# Antibody substitutions against an Immunity protein 63 domain

Our target is an Immunity protein 63 domain-containing protein from Xanthomonadaceae: MCDKLGHEWPLYAVPRHDGSPHVEVSGDQLSYVVTERGSEFERRTTTSQDDLLYWLTSDMVFSLAGHYELNHREAGRDFRRIMFARELELMGRINPAWRERKEAEILDILARHPYRDENEA

Our starting binder is an antibody Fv: VH: EVKLVESGGGLVQPGGSLKLSCATSGFSFYRSNMYWVRQNSEKRLEWVAFIGNMGGYIFYADIVKGRFTISRDNAKNTLYLQMSRLKSEDTAMYYCTRGGFFGGESSFGRDQLVDWGQGTLVTVSA VL: DIQMTQTTSSLSASLGDRVTISCRASQDVGYYLNWYQQKPDGTVKLLIFYLDYLQSGVPSRFSGSGSGTDYSLTISNLEQEDIATYFCQQTFDFPMTFGGGTKLEIL

A model of the two together, with the target as the first chain:
């Protein structure tokens, strides 16, 4: 999976105590879990391996897109245009269905927080 | 409840060293970009250092570059600032701050600063 | 670096007043303009980000506006808790920079 992004991405089956997410399995339930010094901060649970992999991949894609935008920001344009386009490109390299899923999430975000460019007034 | 608690400030002579810590809780430290901002005796705010989520991408203000080192320990949810070769102009209240998100995205090094600690005072005096 | 200037360092007003605090950038920063409140005890909070978005938990009597190089924070119906120093900040270009602050006092 991560080879398509040109990066190695560790998947942890136990807490690493560094705040990074790890995976827990309980019967047919898969959980994406973030712990803070032994205290649980975030938990997302699913029976779908695809959901779990999507969430883990989204974290990596988010970081990569942020780095990309830092070096490609355009004056007078909403920075999210560059971030979202890069997220979709990266997701599409990994899994076309995940690109579509990410695009739906982005459209939902934009419905609540439309793009704002300098020249739109 | 979001908490950012700085510690490690104090009185130090010029040329000395000090290490600041910021213990955090109540948010995903792993996903958060973190910043140090200082406020001098004239009440002017100045960005000092930035460290991206997952520890990538580190930037410093020109006036501290080569003397200060920002770091983070994601396992301990703690941000650090190692300060060396301190000068009188480094005297300030040092704030630990968290970069915010806009529409689910962050802009590494240029985020709004959504959460601030109480600050820790560093005094550099002969 | 982009310089942020708050020419008025101190401002006095009465309870219930409408107050406008000004900030000027050395170049157009578009929507990349934030406002912070620092209480007398040193506590700092984000008020307004991305020009005019109100941060969660901030009273609606606070609003931001501006364009070009001129930006404003408006506080309507001034309350005792609004005694503070207000700072603008640009995040358009690196490094992020702050205005010098405007101290608001109640008469």
């Amino acid at each position: 999976m991560c080879d398509k992004l040109g990066h190695e991405w560790p998947l942890y089956a136990v807490p690493r105590h560094d705040g990074s997410p790890h995976v827990e399995v309980s019967g047919d339930q898969l959980s994406y879990v973030v712990t803070e010094r032994g205290s649980e901060f975030e938990r997302r649970t699913t029976t779908s391996q695809d959901d779990l992999l999507y969430w883990l991949t989204s974290d990596m894609v988010f970081s990569l897109a942020g780095h990309y935008e830092l070096n490609h920001r355009e004056a007078g344009r909403d920075f999210r245009r560059i971030m979202f386009a890069r997220e979709l490109e990266l997701m599409g390299r990994i899994n076309p269905a995940w690109r579509e899923r990410k695009e739906a999430e982005i459209l939902d975000i934009l419905a609540r927080h439309p793009y704002r460019d300098e020249n739109e007034a | 409840e979001v908490k950012l608690v700085e510690s490690g400030g104090g009185l130090v002579q010029p040329g000395g060293s000090l290490k600041l810590s910021c213990a955090t809780s109540g948010f995903s430290f792993y996903r958060s970009n973190m910043y140090w901002v200082r406020q001098n005796s004239e009440k002017r705010l100045e960005w000092v250092a930035f460290i991206g989520n997952m520890g990538g991408y580190i930037f410093y203000a020109d006036i501290v570059k080569g003397r200060f080192t920002i770091s983070r320990d994601n396992a301990k949810n703690t941000l650090y600032l190692q300060m060396s070769r301190l000068k009188s102009e480094d005297t300030a209240m040092y704030y630990c701050t968290r970069g915010g998100f806009f529409g689910g995205e962050s802009s590494f090094g240029r985020d709004q600063l959504v959460d601030w600690g109480q600050g820790t005072l560093v005094t550099v005096s002969a | 670096d982009i310089q942020m200037t708050q020419t008025t360092s101190s401002l006095s007003a009465s309870l219930g007043d409408r107050v406008t605090i000004s900030c000027r950038a050395s170049q157009d920063v578009g929507y990349y303009l934030n406002w912070y409140q620092q209480k007398p005890d040193g506590t700092v909070k984000l008020l307004i980000f991305y020009l005019d978005y109100l941060q969660s938990g901030v009273p609606s009597r606070f609003s931001g506006s501006g364009s070009g190089t001129d930006y404003s924070l408006t506080i309507s119906n001034l309350e005792q808790e609004d005694i503070a120093t207000y700072f603008c900040q640009q995040t358009f270009d690196f490094p992020m920079t702050f205005g010098g602050g405007t101290k608001l006092e109640i008469l």

The heavy chain reaches from the target's Asp18–Pro21 loop across helical residues such as Asp59, Glu69 and Leu70, while light-chain tyrosines meet target Phe79 and Arg116. Each chain is numbered sequentially, and antibody residues are labelled heavy or light.

Nothing here is measured: every structure and outcome is a prediction. We compare each candidate with the working design, the best so far.

## Histidine at heavy 27

With histidine in place of heavy Phe27, predicted binding is essentially unchanged, so we keep the starting design. Either ring in this CDR-H1 position only grazes target Glu36 and Phe41.

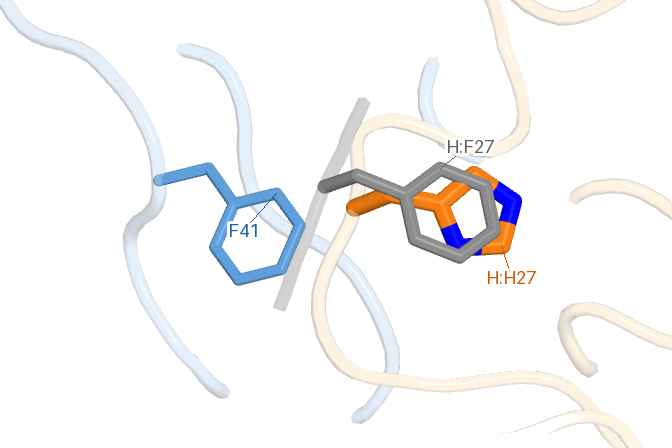
Histidine replacing heavy Phe27 near target Phe41, with the old side chain gray, the new orange and the target blue. Dashes in these pictures mark polar contacts in a single prediction; a bond that most other predictions lack is treated as absent in the text.

## Histidine at heavy 27, aspartate at heavy 56

Now pair that histidine with aspartate in place of heavy Gly56. This candidate ranks higher and becomes the working design.

Histidine alone made no difference, which points to the aspartate or the pairing. Yet neither glycine nor aspartate holds a contact from this CDR-H2 position. Neighbouring heavy Tyr57 gains packing against target Leu70, so the effect may be indirect.

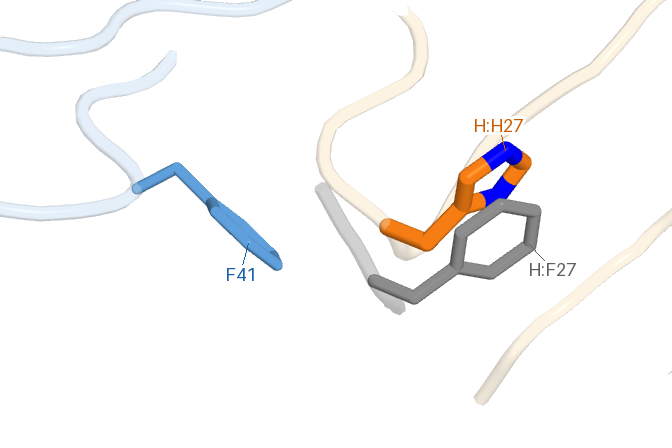
Histidine replacing heavy Phe27, with target Phe41.

## Tyrosine at heavy 110, glutamate at light 93

Tyrosine in place of heavy Arg110, with glutamate in place of light Asp93, scores about level and is not kept.

In CDR-H3, the arginine forms a salt bridge with target Glu69 but sits near the like-charged Arg73. In a shifted pose, tyrosine hydrogen-bonds to Glu69 and the Gly66 backbone, perhaps an even trade. Light 93 makes no lasting contact either way.

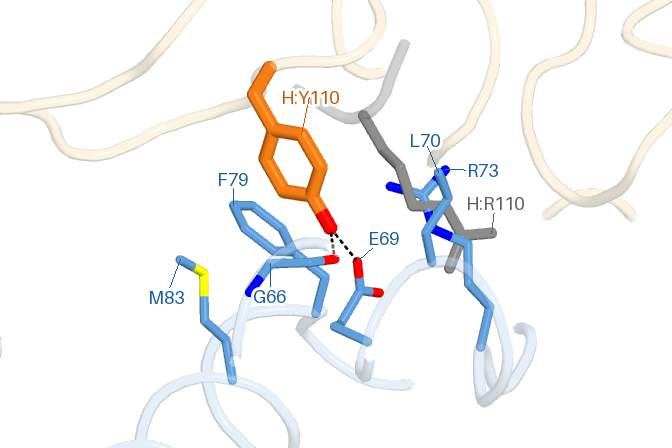
Tyrosine replacing heavy Arg110, overlaid in the new pose among target Gly66, Glu69, Arg73 and Phe79.

## Lysine at heavy 30, aspartate at light 50

Put lysine in place of heavy Tyr30 and aspartate in place of light Tyr50, and the candidate ranks far lower.

The heavy tyrosine lay against target Gly19, Ser20 and Pro21, and the light one against Phe79. Both rings give way to charges, but no reliable pose emerges, so we cannot divide the blame.

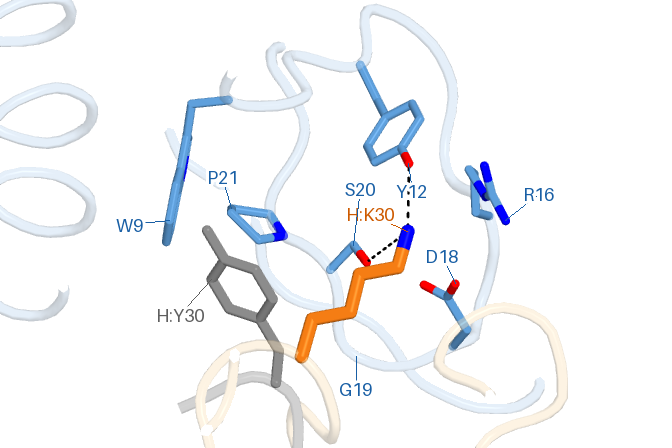
Lysine replacing heavy Tyr30, with target Gly19, Ser20 and Pro21.

## Asparagine at heavy 108

Asparagine in place of heavy Phe108 leaves predicted binding about the same, and the working design stands. In this pose the CDR-H3 phenylalanine has no steady partner to lose, and asparagine merely brushes target Gly66.

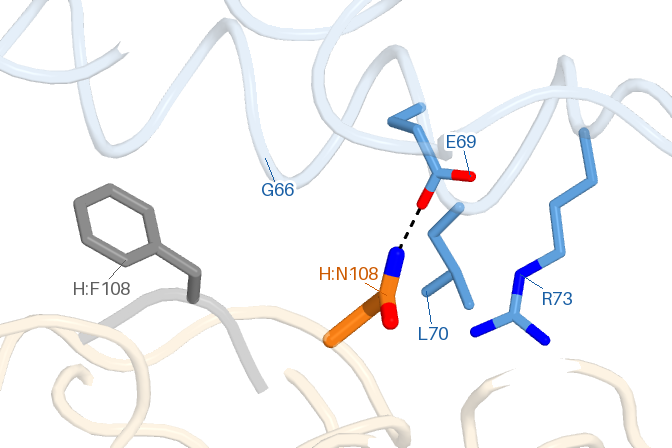
Asparagine replacing heavy Phe108, overlaid in the new pose near target Gly66 and Leu70.

## Histidine at heavy 30

With histidine in place of heavy Tyr30, predicted binding is reduced. Histidine gains a hydrogen bond to the target's Gly19 backbone and touches Val34, but loses Pro21. A smaller, more polar ring probably covers this loop less well.

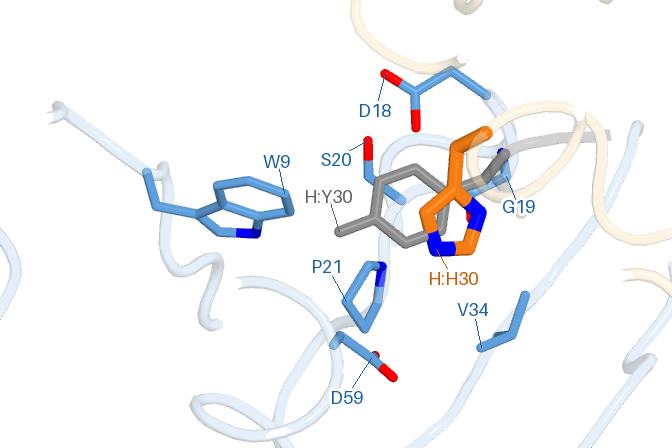
Histidine replacing heavy Tyr30, with target Gly19, Ser20, Pro21 and Val34.

## Aspartate at heavy 105

Aspartate in place of heavy Glu105 scores above the working design, and we carry it forward.

Neither acid holds a target contact at this stage. The pose shifts, however: heavy Phe102 gains target Phe84, heavy Ser107 reaches His113, and heavy Arg110 hydrogen-bonds to the Gly66 backbone. The shorter side chain may let CDR-H3 settle more snugly.

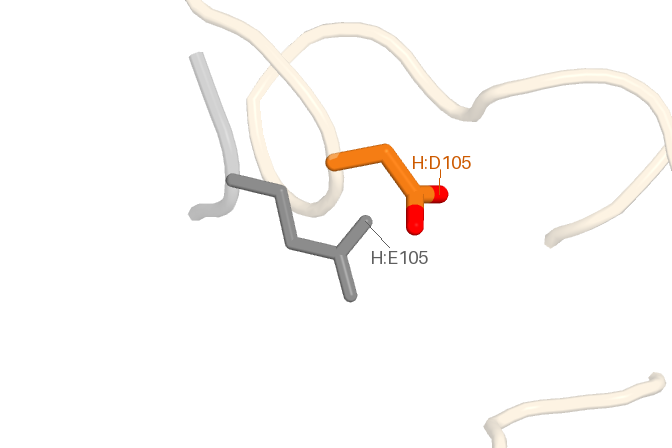
Aspartate replacing heavy Glu105, overlaid in the new pose, with no target residue near enough to draw.

## Glutamate at heavy 30 and 111, methionine at heavy 108

Next come glutamate in place of heavy Tyr30, methionine in place of heavy Phe108 and glutamate in place of heavy Asp111. The result is expected to be a much weaker binder.

As the pose shifts, heavy Glu111 gains a salt bridge with target Arg73, and the methionine adds Arg80 to its predecessor's His113 contact. But heavy Glu30 gives up the ring's loop packing and brings negative charge near target Asp18, a plausible cost.

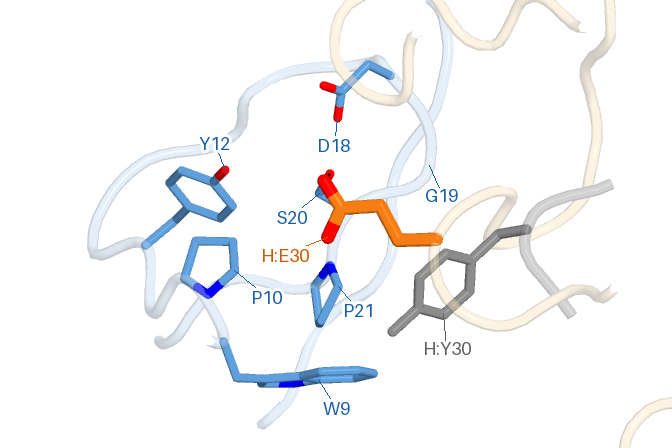
Glutamate replacing heavy Tyr30, with target Asp18, Gly19, Ser20 and Pro21.

## Arginine at heavy 30, tyrosine at heavy 102, serine at heavy 109

Arginine in place of heavy Tyr30, tyrosine in place of heavy Phe102 and serine in place of heavy Gly109 together rank lower.

Heavy Tyr102 keeps the phenylalanine's partners and adds target Met83, while heavy 109 still only skims Phe79. The arginine retains target Gly19 and Ser20 but loses Pro21 and a backbone hydrogen bond to Glu36. Removing that ring is again a suspect, though not isolated here.

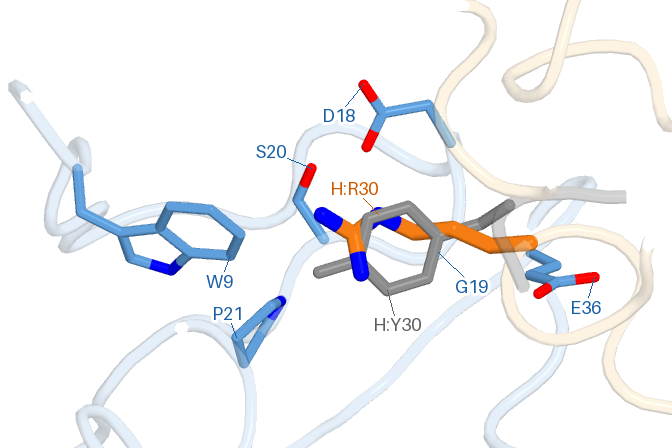
Arginine replacing heavy Tyr30, with target Gly19, Ser20, Pro21 and Glu36.

## Histidine at heavy 59, isoleucine at light 28

Predicted binding is reduced with histidine in place of heavy Phe59 and isoleucine in place of light Asp28.

Heavy 59 loses a faint touch on target Asn71, and light 28 swaps Ala75 for Glu118. Those small changes explain little, although heavy Phe102 also slips off target Arg80 and Phe84.

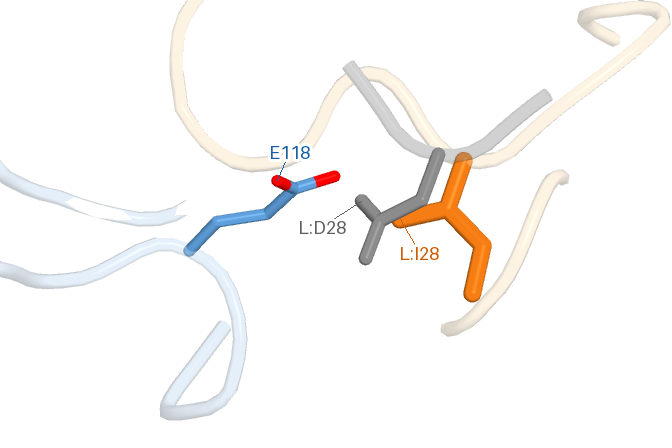
Isoleucine replacing light Asp28, overlaid in the new pose beside target Glu118.

## Phenylalanine at heavy 30, lysine at heavy 110, leucine at light 92

Take phenylalanine in place of heavy Tyr30, lysine in place of heavy Arg110 and leucine in place of light Phe92. Predicted binding is improved, and all three enter the working design.

Each preserves its predecessor's basic chemistry. Phenylalanine still covers target Gly19 and Ser20, though no longer Pro21. Lysine keeps the Glu69 salt bridge and Gly66 hydrogen bond, and its backbone now bonds to Arg73. Leucine, in CDR-L3, keeps target Arg73, Glu74 and Ala75, while neighbouring light Thr91 gains a hydrogen bond to Arg73. The credit belongs to the group.

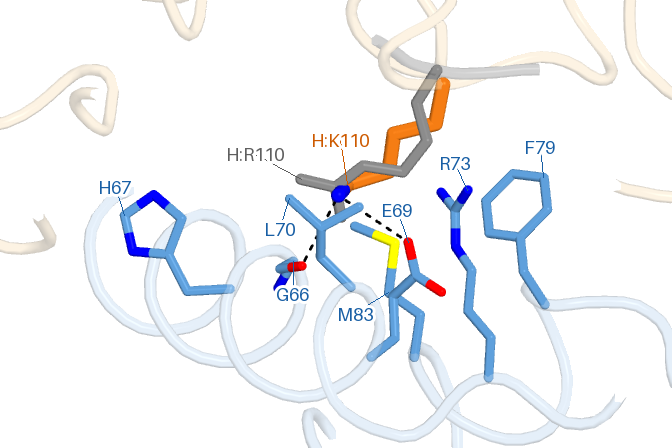
Lysine replacing heavy Arg110, among target Gly66, Glu69, Arg73 and Phe79.

## Histidine at heavy 57, serine at heavy 112, phenylalanine at light 96

Histidine in place of heavy Tyr57, serine in place of heavy Gln112 and phenylalanine in place of light Met96 score far below the working design.

The tyrosine packed against target His67 and Asn71 and hydrogen-bonded to the latter; the shorter histidine keeps only His67. Light 96 loses most of its contact with target Leu70, and heavy 112 has no steady partner either way. A looser hold on this helix may explain the drop.

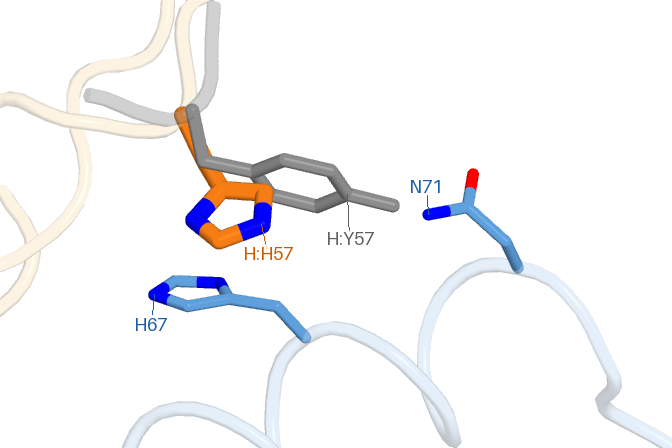
Histidine replacing heavy Tyr57, with target His67 and Asn71.

## Histidine at heavy 50, valine at heavy 108 and light 32

With histidine in place of heavy Phe50, valine in place of heavy Phe108 and valine in place of light Tyr32, we expect a far weaker binder.

The pose moves, heavy 50 leaves target Leu70, and heavy 108 trades Arg80 for His113. Light Tyr32 had packed against target Arg73, Ala75 and Phe79 while hydrogen-bonding to the backbone of Arg77 and Phe79. Valine, short and lacking a hydroxyl, does none of this. Any of these losses could contribute.

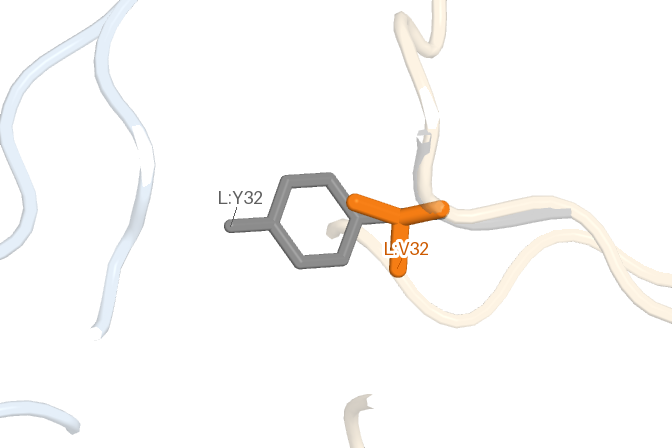
Valine replacing light Tyr32, overlaid in the new pose, with no target residue near enough to draw.

## Histidine at heavy 57, asparagine at heavy 108

Histidine in place of heavy Tyr57, with asparagine in place of heavy Phe108, ranks much lower.

Histidine hydrogen-bonds to target His67 but again loses Asn71. Heavy 108 moves from target Arg80 to Phe62 and Ser63. Both substitutions give up an existing contact, and this pairing cannot separate their costs.

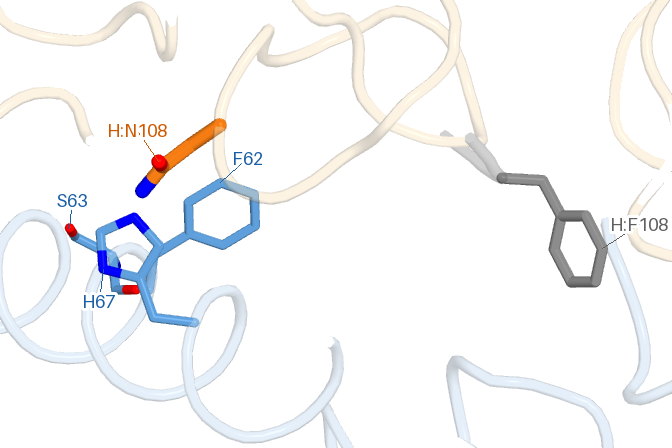
Asparagine replacing heavy Phe108, overlaid in the new pose with target Phe62, Ser63 and His67.

## Proline at heavy 101, glutamate at heavy 106

Proline in place of heavy Phe101, plus glutamate in place of heavy Ser106, reduces predicted binding.

Neither original residue holds the target, nor does proline, and glutamate only grazes target Arg112 and His113. Direct contacts offer no explanation. Proline restricts the backbone and may reshape CDR-H3, where heavy Ser107 loses target His113 and heavy Asp111 loses its packing on Leu70.

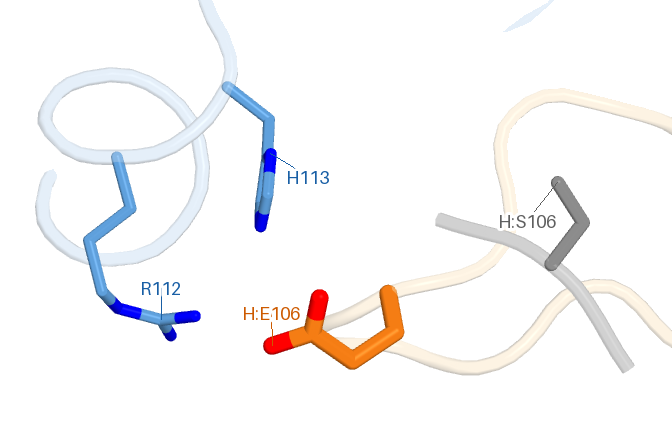
Glutamate replacing heavy Ser106, overlaid in the new pose near target Arg112 and His113.

## Asparagine at heavy 108

Asparagine in place of heavy Phe108, on its own in the current working design, scores far lower.

The same substitution was neutral when the ring had no partner. Now that ring lies against target Arg80, whereas asparagine scarcely reaches Phe79. The position seems to have gained importance as the interface changed, and this substitution could account for the earlier drop alongside heavy His57.

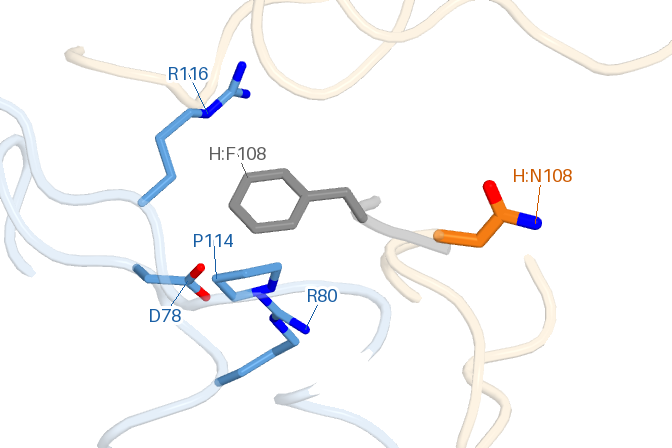
Asparagine replacing heavy Phe108, with target Asp78, Arg80, Pro114 and Arg116.

## Threonine at heavy 108, phenylalanine at heavy 110

Threonine in place of heavy Phe108 and phenylalanine in place of heavy Lys110 give a candidate that ranks lower.

Threonine hardly reaches target Arg80. Phenylalanine keeps target Phe79 but, with no charge or side-chain donor, gives up the Glu69 salt bridge and Gly66 hydrogen bond. Either loss may matter.

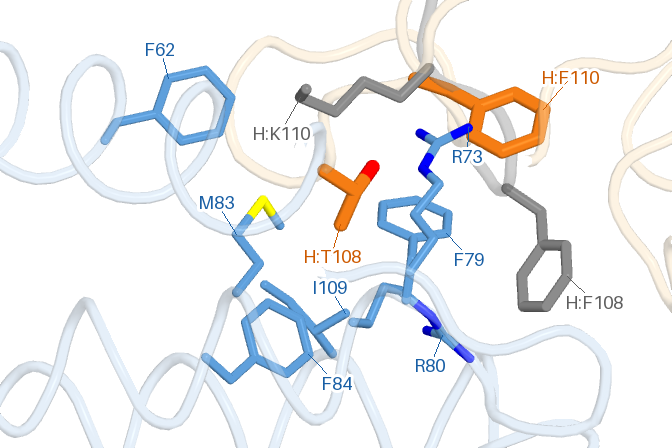
Phenylalanine replacing heavy Lys110 and threonine replacing heavy Phe108, with target Arg73, Phe79 and Arg80.

## What this target wants

The best design overall carries heavy His27, Phe30, Asp56, Asp105 and Lys110, with light Leu92. It ranks far above the start, and its predicted interface is moderately confident.

Its sequence is: VH: EVKLVESGGGLVQPGGSLKLSCATSGHSFFRSNMYWVRQNSEKRLEWVAFIGNMGDYIFYADIVKGRFTISRDNAKNTLYLQMSRLKSEDTAMYYCTRGGFFGGDSSFGKDQLVDWGQGTLVTVSA VL: DIQMTQTTSSLSASLGDRVTISCRASQDVGYYLNWYQQKPDGTVKLLIFYLDYLQSGVPSRFSGSGSGTDYSLTISNLEQEDIATYFCQQTLDFPMTFGGGTKLEIL

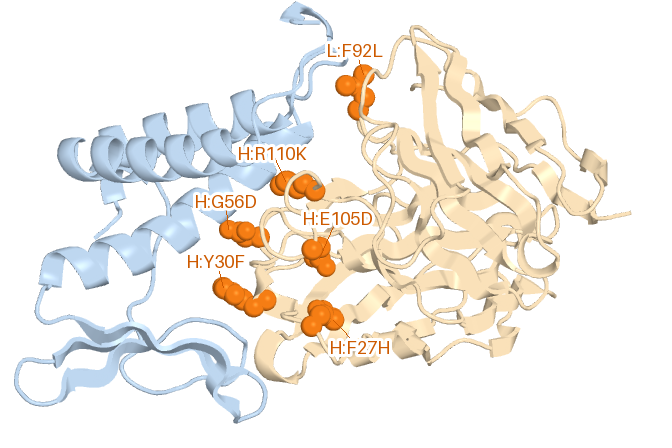
The final complex, with the target pale blue, the binder pale orange and side chains that differ from the start as orange spheres.

The predictions favor a large, mostly nonpolar ring at heavy 30, over target Gly19 and Ser20. In CDR-H3, they favor phenylalanine at heavy 108 once it meets target Arg80, alongside heavy Phe102 against Phe62, Phe79 and Phe84. Heavy 110 appears to need a hydrogen-bond donor for target Glu69 and the Gly66 backbone, with lysine in the best design. Aspartates at heavy 105 and probably heavy 56 seem to help indirectly.

The modelled interface also rests on light Tyr32 at target Arg77 and Phe79, heavy Tyr57 at His67 and Asn71, and heavy Phe50 and light Met96 at Leu70, though none is tested alone. Salt bridges join heavy Arg31 to target Asp59 and light Asp52 to Arg116.

The predictions argue against histidine or charged residues at heavy 30, small side chains at an engaged heavy 108, and, more tentatively, proline at heavy 101. Across these candidates, they favor keeping aromatic packing over trading it for an extra polar contact.